The target is tRNA-(Ms[2]io[6]A)-hydroxylase: MFELKYHTPFEWTEVVLDDFDTFLQDHAAAEKKASGMAMSMLSHYPDKRKLVTAMADLALEEMIHFKEVLKILISRDVNLGDDKKDPYIKQIRALFRHGRDGFLMDRLLVGGVIEARGHERFSLVAQALPEGKEKEFYIAIAESEEKHKNLFVELAYEYFDKEEVDIRLEELLIAEAKICESIPFTAALH

The starting antibody Fv, numbered sequentially along each chain (H: heavy, L: light, target residues unprefixed), is: VH: EVKLVESGGGLVQPGGSLRLSCATSGFTKEKPRMAWVRQPPGKALEWLAFIYSSGKTPTTDYSASVKGRFTISRDNSQSILYLQMNTLRAEDSATYYCARLVGFLSDDDYWGQGTLVTVSA VL: QVLMTQTPLSLPVSLGDQASISCRSSQSLESSEGNNYLEWYLQKPGQSPKLLIYKASNRFSGVPDRFSGSGSGTDFTLKISRVEAEDLGVYYCFQQFLHPRTFGGGTKLEIK

This is the structural model for those sequences.
Amino acid sequence: MFELKYHTPFEWTEVVLDDFDTFLQDHAAAEKKASGMAMSMLSHYPDKRKLVTAMADLALEEMIHFKEVLKILISRDVNLGDDKKDPYIKQIRALFRHGRDGFLMDRLLVGGVIEARGHERFSLVAQALPEGKEKEFYIAIAESEEKHKNLFVELAYEYFDKEEVDIRLEELLIAEAKICESIPFTAALH
Amino acid sequence: EVKLVESGGGLVQPGGSLRLSCATSGFTKEKPRMAWVRQPPGKALEWLAFIYSSGKTPTTDYSASVKGRFTISRDNSQSILYLQMNTLRAEDSATYYCARLVGFLSDDDYWGQGTLVTVSA
Amino acid sequence: QVLMTQTPLSLPVSLGDQASISCRSSQSLESSEGNNYLEWYLQKPGQSPKLLIYKASNRFSGVPDRFSGSGSGTDFTLKISRVEAEDLGVYYCFQQFLHPRTFGGGTKLEIK
């Protein structure tokens, strides 16, 4: 449906695996925040039945993923920790247009782009991990994230003109690539 | 100056255990990812295991030939890398090297001098 | 486990000759961004191995420019443009991309 314009170097996984407990804490926080964002969307657009249904299902899936990461943290004797600011998310959210329709389209499309980045990075983590339960988990998470990216774009097509969505998606992909490339590597999803 | 010094090699009977140590010094602020590599006399190099630098349970990986019998570990407070070798076999006889291999977090290629392990009845 | 096949097993040369050593991987060592995580090492008699080339083509610090690496995916080559006496020993390729990491079987560079 679309492709990212910046490819995360494999070297990013060395930073992640060098402090995997911090990465796991960040991943858990990201799943929790994604569930919260899905719930916020369905609360703000109660008249959009397809969106409400999709966001309710997504929120449940994200909470299941959160619990799975939490199990891994507990098995490693690591606490959940505090939520931290995410400069990638902050910069991408700054791209939102004003106005009711522009804002909804941008929320959906940014949601899809963020899920695509998650898919790429979880795939890299899965590749870099040695054989074992953690690798199998990240293979499964990466597959789940691919479905989510397509969901968001399909919802945008439901409510907006396809050509307008495609043009805006391209603009967002170009901007996301610049943002993502500018963020220093840390033991975080973004 | 960076130094890697292996110790703990020697003669051991089949089925026995041995723990190798690698004293590390001269690395700057970071605790490097470390590896063990062995070489039987007159034979090729064999990568055995690596361990990442931090976390309560640092990520480790093993070659199939030693998985389940050998355990890589580290004590960052003493800057020592370990290889616990259990259920030793004649084919485990080799010179054992600790190493800091090149990677994104390391522009380094440092190897110890090696320590000889002989598994013989 | 990734199989790394080196050819030839032994390479007799005269000093000043060009030498070429091949390494083939049973699986691709190329990442999605196009880097190839193949390394070349030299082990001189009685010494620990020393890195020559990383990421298929990058010379490690202090390595003479007569050493060059090339290749991508599954096929890689190390070339020595003018062999010197200090270049004699056993050359190993090593992949640092897939689990577990694996060395090739070695290529002995020796005098005819």
């Amino acid at each position: 449906m679309f492709e990212l314009k910046y490819h995360t170097p494999f070297e990013w996984t060395e930073v992640v695996l060098d402090d995997f407990d911090t990465f796991l804490q960040d991943h858990a926080a990201a799943e929790k925040k994604a569930s919260g964002m899905a719930m916020s969307m369905l609360s703000h657009y109660p008249d959009k039945r397809k969106l409400v249904t999709a966001m309710a299902d997504l929120a449940l899936e994200e909470m299941i993923h959160f619990k799975e990461v939490l199990k891994i943290l507990i098995s490693r004797d690591v606490n959940l920790g505090d939520d931290k600011k995410d400069p990638y998310i902050k910069q991408i959210r700054a791209l939102f247009r004003h106005g009711r329709d522009g804002f909804l389209m941008d929320r959906l499309l940014v949601g899809g782009v963020i899920e695509a980045r998650g898919h790429e990075r979880f795939s890299l983590v899965a590749q870099a991990l040695p054989e074992g339960k953690e690798k199998e988990f990240y293979i499964a998470i990466a597959e789940s994230e691919e479905k989510h990216k397509n969901l968001f774009v399909e919802l945008a097509y439901e409510y907006f003109d396809k050509e307008e969505v495609d043009i805006r998606l391209e603009e967002l992909l170009i901007a996301e690539a610049k943002i993502c490339e500018s963020i220093p590597f840390t033991a975080a999803l973004h | 100056e960076v130094k890697l010094v292996e110790s703990g090699g020697g003669l051991v009977q089949p089925g026995g255990s041995l723990r190798l140590s690698c004293a590390t010094s001269g690395f700057t602020k970071e605790k490097p990812r470390m590896a063990w590599v062995r070489q039987p006399p007159g034979k090729a190099l064999e990568w055995l295991a690596f361990i990442y630098s931090s976390g309560k349970t640092p990520t480790t990986d093993y070659s199939a030939s030693v998985k389940g019998r050998f355990t890589i570990s580290r004590d960052n407070s003493q800057s020592i890398l370990y290889l616990q070798m259990n259920t030793l076999r004649a084919e485990d006889s080799a010179t054992y090297y600790c190493a800091r291999l090149v990677g994104f977090l390391s522009d380094d290629d440092y190897w110890g001098q090696g320590t000889l392990v002989t598994v013989s009845a | 486990q990734v199989l790394m096949t080196q050819t030839p097993l032994s390479l007799p040369v005269s000093l000043g000759d060009q030498a070429s050593i091949s390494c083939r991987s049973s699986q691709s060592l190329e990442s999605s961004e196009g880097n190839n995580y193949l390394e070349w090492y030299l082990q001189k008699p009685g010494q620990s191995p020393k890195l020559l080339i990383y990421k298929a083509s990058n010379r490690f610090s202090g390595v003479p420019d007569r050493f060059s690496g090339s290749g991508s995916g599954t096929d890689f080559t190390l070339k020595i443009s003018r062999v010197e006496a200090e270049d004699l020993g056993v050359y190993y390729c090593f992949q640092q991309f897939l689990h577990p990491r694996t060395f090739g079987g070695g290529t002995k560079l020796e005098i005819k």

Every structure and effect here comes from comparing computed models of the complex, not from measurement.

Problem: Could L:E30->R with L:E33->D boost affinity for the target?

Solution: No, predicted binding stays about level. In CDR-L1, position L:30 makes no lasting contact with either charge. L:D33, like the longer glutamate, rests against P9, hydrogen-bonds to the F10 backbone and keeps a negative charge near E11. The starting design remains the template, our best design so far.

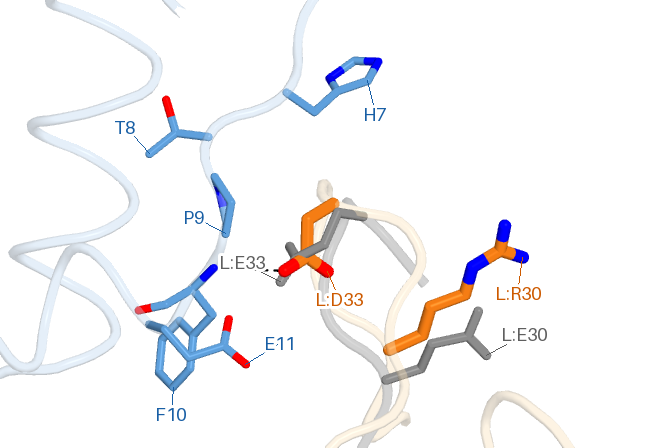
L:E33->D and L:E30->R are shown with P9, F10 and E11, with old side chains gray, new ones orange and target residues blue. Here and below, any dashes link polar atoms that lie close in one sampled model; the description keeps to bonds found in a majority of the models.

Problem: Do H:T59->F, L:F97->L and L:H99->D improve binding?

Solution: No, they make predicted binding worse, and the template stays. H:F59 reaches beyond P130 to F20, L129 and E134, but CDR-L3 lets go: L:L97 loses F10 and Q127, and L:D99 loses A128 through P130. The pose also shifts. The light-chain losses may outweigh what the new ring adds.

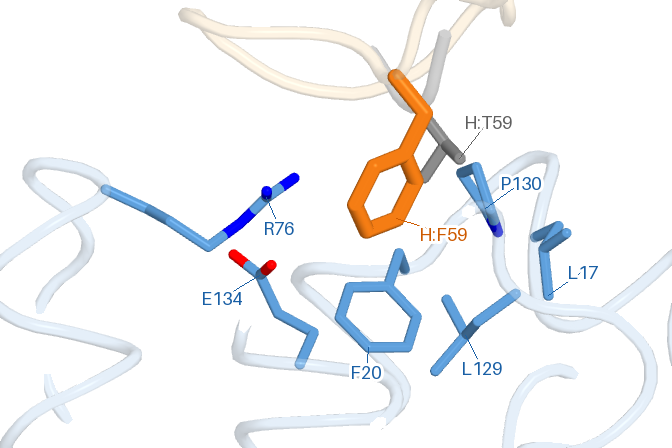
H:T59->F is shown with F20, L129, P130 and E134.

Problem: A colleague thinks the mutant with H:G103->D and L:Y37->W binds more poorly than the template. Do you agree or disagree?

Solution: The prediction sides with the colleague, so neither swap is kept. L:Y37 lies against F10 and E11 and hydrogen-bonds to E11, whereas tryptophan keeps only the E11 packing. The salt bridge from L:K55 to E11 also goes. H:D103 only grazes E14, as glycine does, though an extra acid may be unwelcome there.

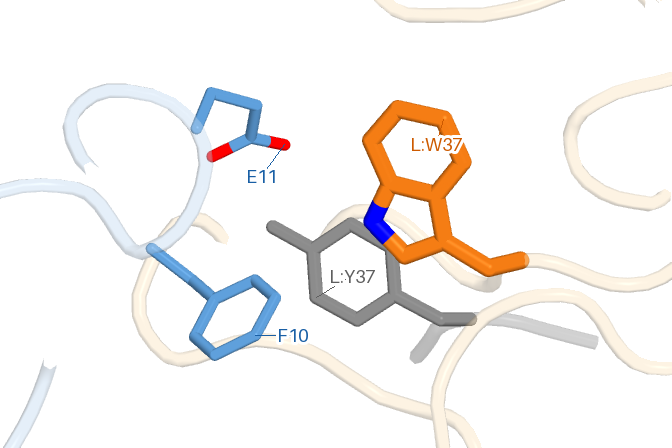
L:Y37->W is shown with F10 and E11.

Problem: Does the mutant with H:S53->G and L:E33->G bind more tightly than the template?

Solution: Yes, it is predicted to bind more tightly and becomes the template. Both swaps actually give up contacts, H:53 with D18 and L:33 with P9 and F10. However, L:G33 removes a negative charge near E11, and H:K29 gains a salt bridge to D18 while H:R33 loses one to E14. Reduced repulsion is a plausible reason, though neither swap is tested alone.

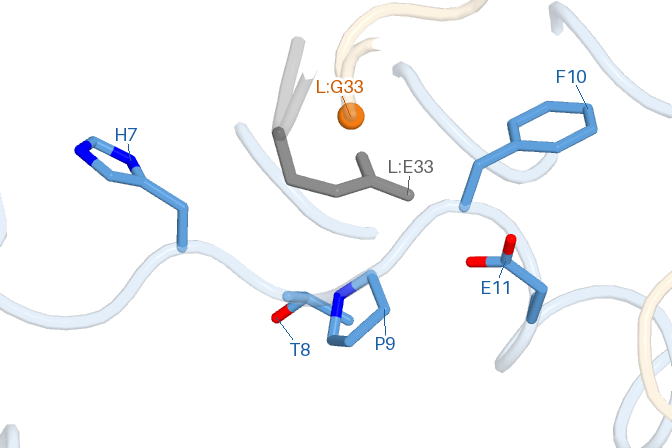
L:E33->G is shown with P9, F10 and E11.

Problem: Are H:S54->G and H:D107->Y tolerated without loss of affinity?

Solution: Yes, predicted affinity is about unchanged, and the template stays. In CDR-H2, H:G54 bonds to the D18 backbone through its own backbone, so the serine hydroxyl seems dispensable. In CDR-H3, neither residue at H:107 steadily engages the target.

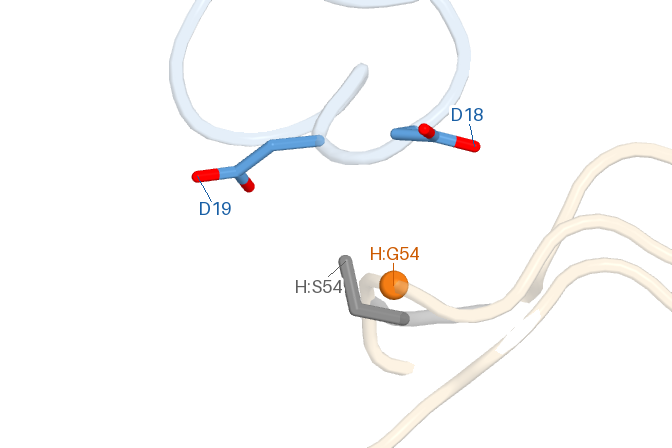
H:S54->G is shown with D18 and D19.

Problem: Can you tell me whether the mutant with H:F104->L and L:F97->L binds more tightly or more loosely?

Solution: Neither; it is expected to bind about as well, and the template stays. H:L104 still covers F10, E11 and E14, though its backbone bond to E14 is gone, and L:L97 still meets F10. Leucine apparently supplies enough nonpolar surface to replace these rings.

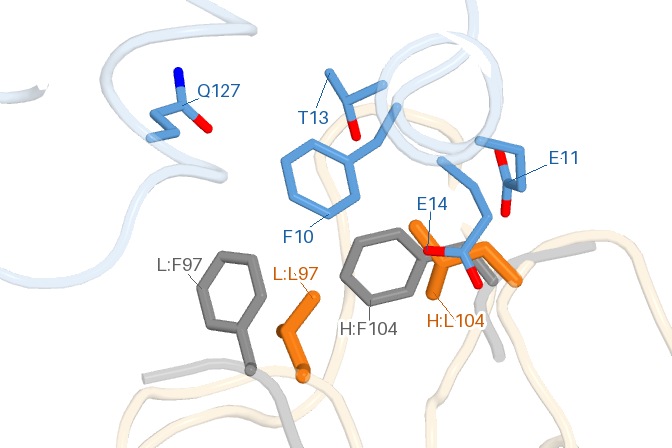
H:F104->L and L:F97->L are shown with F10, E11, E14 and Q127.

Problem: Could H:Y52->F with H:F104->I boost affinity?

Solution: No, predicted binding falls sharply, and both swaps are dropped. H:F52 keeps L17 and D18, and H:I104 keeps F10, E11 and E14. Backbone bonds from H:104 to E14 and H:K56 to D21 disappear, but the leucine mutant loses the former too. The contacts do not explain so large a fall.

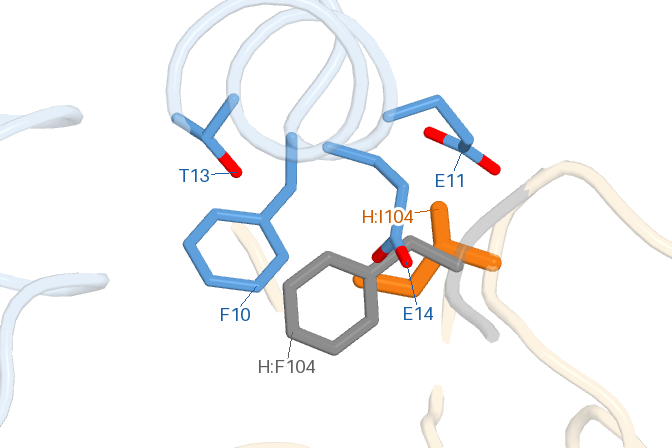
H:F104->I is shown with F10, E11, T13 and E14.

Problem: Do H:E30->S, H:F104->G, L:S31->D and L:S32->N improve binding?

Solution: Yes, predicted binding improves, and all four enter the template. H:G104 sheds the ring's packing but retains the backbone bond to E14. L:D31 adds a hydrogen bond to the F10 backbone, L:N32 settles against H7, and L:Y37 gains bonds to the F10 and E11 backbones. H:30 makes no steady contact either way. Removing the ring may let CDR-L1 sit closer, but no single swap can claim the gain.

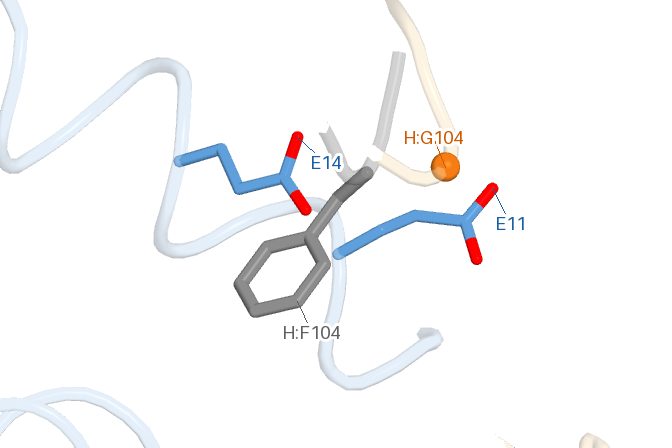
H:F104->G is shown with E11 and E14, with the old binder laid onto the new pose.

Problem: A colleague expects H:K29->Q, H:R33->M, H:T57->D and L:G33->N to weaken binding. What is your opinion?

Solution: Predicted binding is indeed weaker, so the template stays. H:Q29 trades a salt bridge with D18 for a hydrogen bond, and H:D57, like threonine, only brushes R76. In a shifted pose, H:M33 gains a backbone bond to D18 and L:N33 engages H7 and P9. These gains may not repay the removal of two positive charges from CDR-H1, which faces an acidic helix.

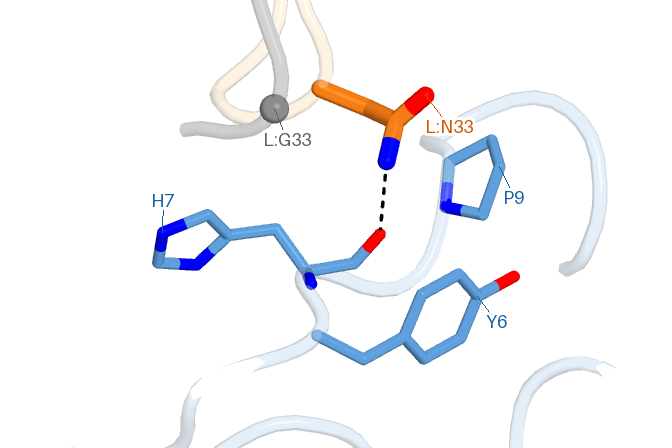
L:G33->N is shown with Y6, H7 and P9.

Problem: Does the mutant with H:R33->N and L:D31->L bind more tightly than the template?

Solution: No, it is predicted to bind far less tightly and is set aside. L:L31 still touches F10, but its nonpolar side chain cannot hydrogen-bond. L:Y37 loses its bonds to the target backbone, and L:N32 leaves H7. H:N33 gives up arginine's charge and its glancing contact with E14 and D18. Either swap, or both, could be responsible.

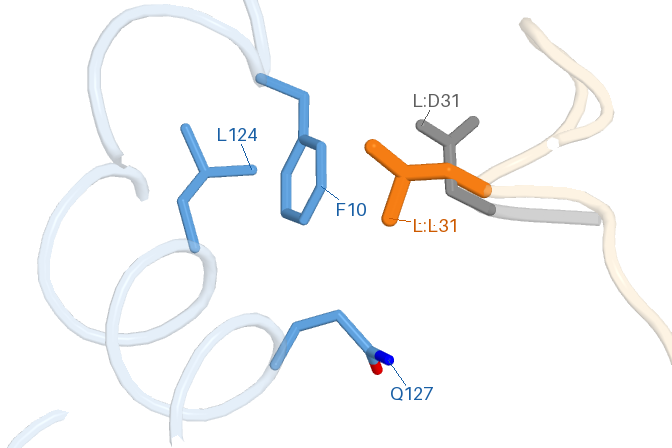
L:D31->L is shown with F10, L124 and Q127, with the old binder laid onto the new pose.

Problem: Are H:G53->S, H:S54->G and H:L105->I tolerated without loss of affinity?

Solution: Yes, computed affinity is much the same, and the template stays. H:S53 gains a bond to the D18 backbone, while H:G54 holds D18 but leaves D19. H:I105 keeps V15 and loses E11 and F185. New contacts with E14 from H:Y52 and L:R101 may balance the losses.

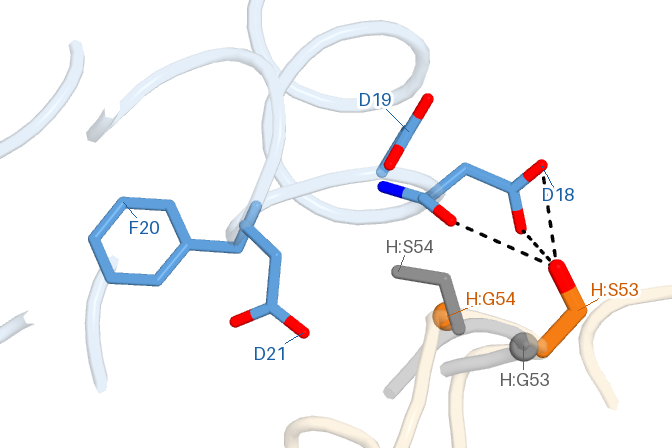
H:S54->G and H:G53->S are shown with D18, D19, F20 and D21.

Problem: Would you say that H:S54->E, H:G103->A and L:D31->N make binding tighter or looser?

Solution: Looser, by prediction, so none is kept. H:E54 retains the backbone bond to D18 but puts an acid beside D19. H:A103 makes fuller contact with E14, while H:G104 loses its bond there. L:N31 loses the bond to F10, as does L:Y37. Both repulsion and a loosened CDR-L1 may contribute.

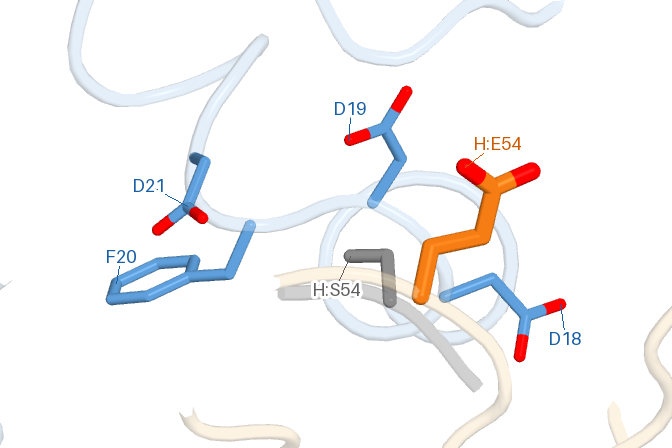
H:S54->E is shown with D18, D19, F20 and D21.

Problem: Could H:S54->G, H:L105->I and H:D107->Y boost affinity?

Solution: Yes, predicted binding rises, and this mutant becomes the template. H:G54 keeps the backbone bond to D18, and H:I105 leaves E11 but holds the nonpolar V15 and F185. H:Y107 hydrogen-bonds to E11, where aspartate has no steady contact. Each swap has already appeared in a neutral mutant, so context seems to matter: perhaps tyrosine reaches E11 only once its CDR-H3 neighbors change.

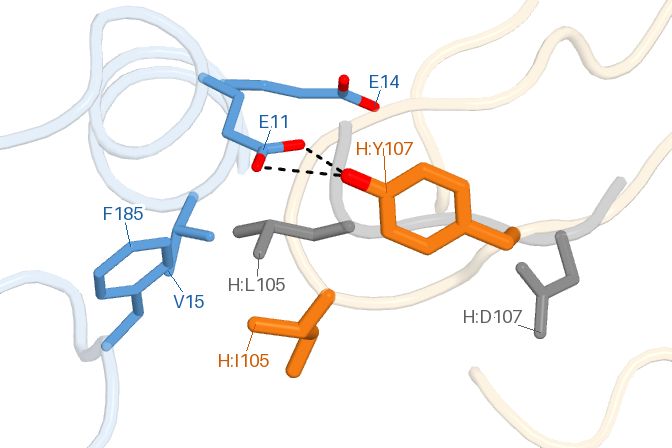
H:L105->I and H:D107->Y are shown with E11, E14, V15 and F185.

Problem: Do H:G103->Y and L:Y37->F improve binding?

Solution: No, they make predicted binding far worse, and the template stays. L:F37 still lies against F10 and E11 but lacks the hydroxyl that bonds to their backbones. H:Y103 gains packing and hydrogen bonds at E14 and D18, while H:R33 and H:Y52 lose contacts there. The missing hydroxyl, crowding by the new ring, or both may be to blame.

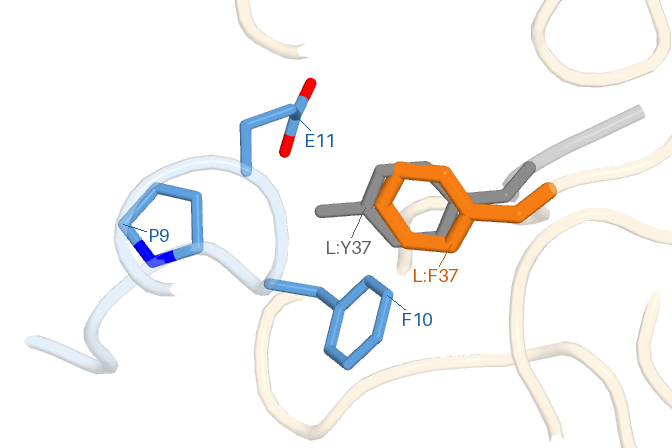
L:Y37->F is shown with P9, F10 and E11.

The best design, predicted to bind far better than the start, carries H:E30->S, H:S53->G, H:S54->G, H:F104->G, H:L105->I, H:D107->Y, L:S31->D, L:S32->N and L:E33->G: VH: EVKLVESGGGLVQPGGSLRLSCATSGFTKSKPRMAWVRQPPGKALEWLAFIYGGGKTPTTDYSASVKGRFTISRDNSQSILYLQMNTLRAEDSATYYCARLVGGISYDDYWGQGTLVTVSA VL: QVLMTQTPLSLPVSLGDQASISCRSSQSLEDNGGNNYLEWYLQKPGQSPKLLIYKASNRFSGVPDRFSGSGSGTDFTLKISRVEAEDLGVYYCFQQFLHPRTFGGGTKLEIK

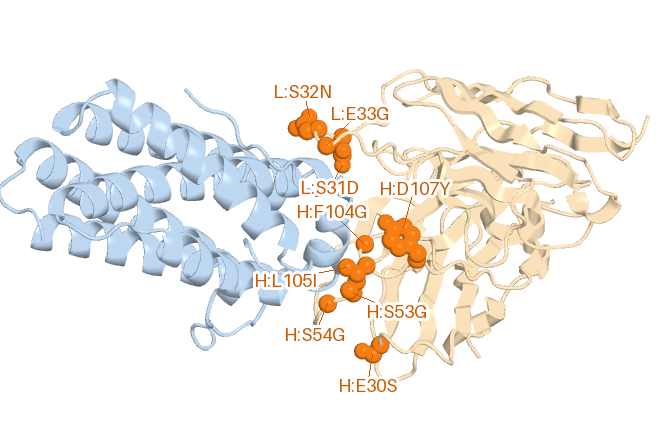
The whole final complex shows the target in pale blue, the binder in pale orange and the side chains that differ from the start as orange spheres.

What, then, does this target want? The predictions favor positive charges and hydrogen-bond donors facing its acids: H:R33 and H:R100 at E14, L:K55 and H:Y107 at E11, and H:K56 at D77. Glycine suffices where the backbone does the bonding, at H:53 and H:54 for D18 and at H:104 for E14. Around F10 they favor the hydrogen bonds of L:Y37 and L:D31, with L:N32 against H7. Nonpolar surface fits at H:I105 against V15 and F185, H:Y52 against L17, and L:F97 against F10.

Because the swaps come in groups, the cautions are inferences. The predictions lean against acids at L:33 or H:54, beside the target's own, and against replacing H:R33, H:G103, L:D31 or L:Y37. They also disfavor pairing H:F52 with H:I104, and giving up CDR-L3 contacts for a larger residue at H:59.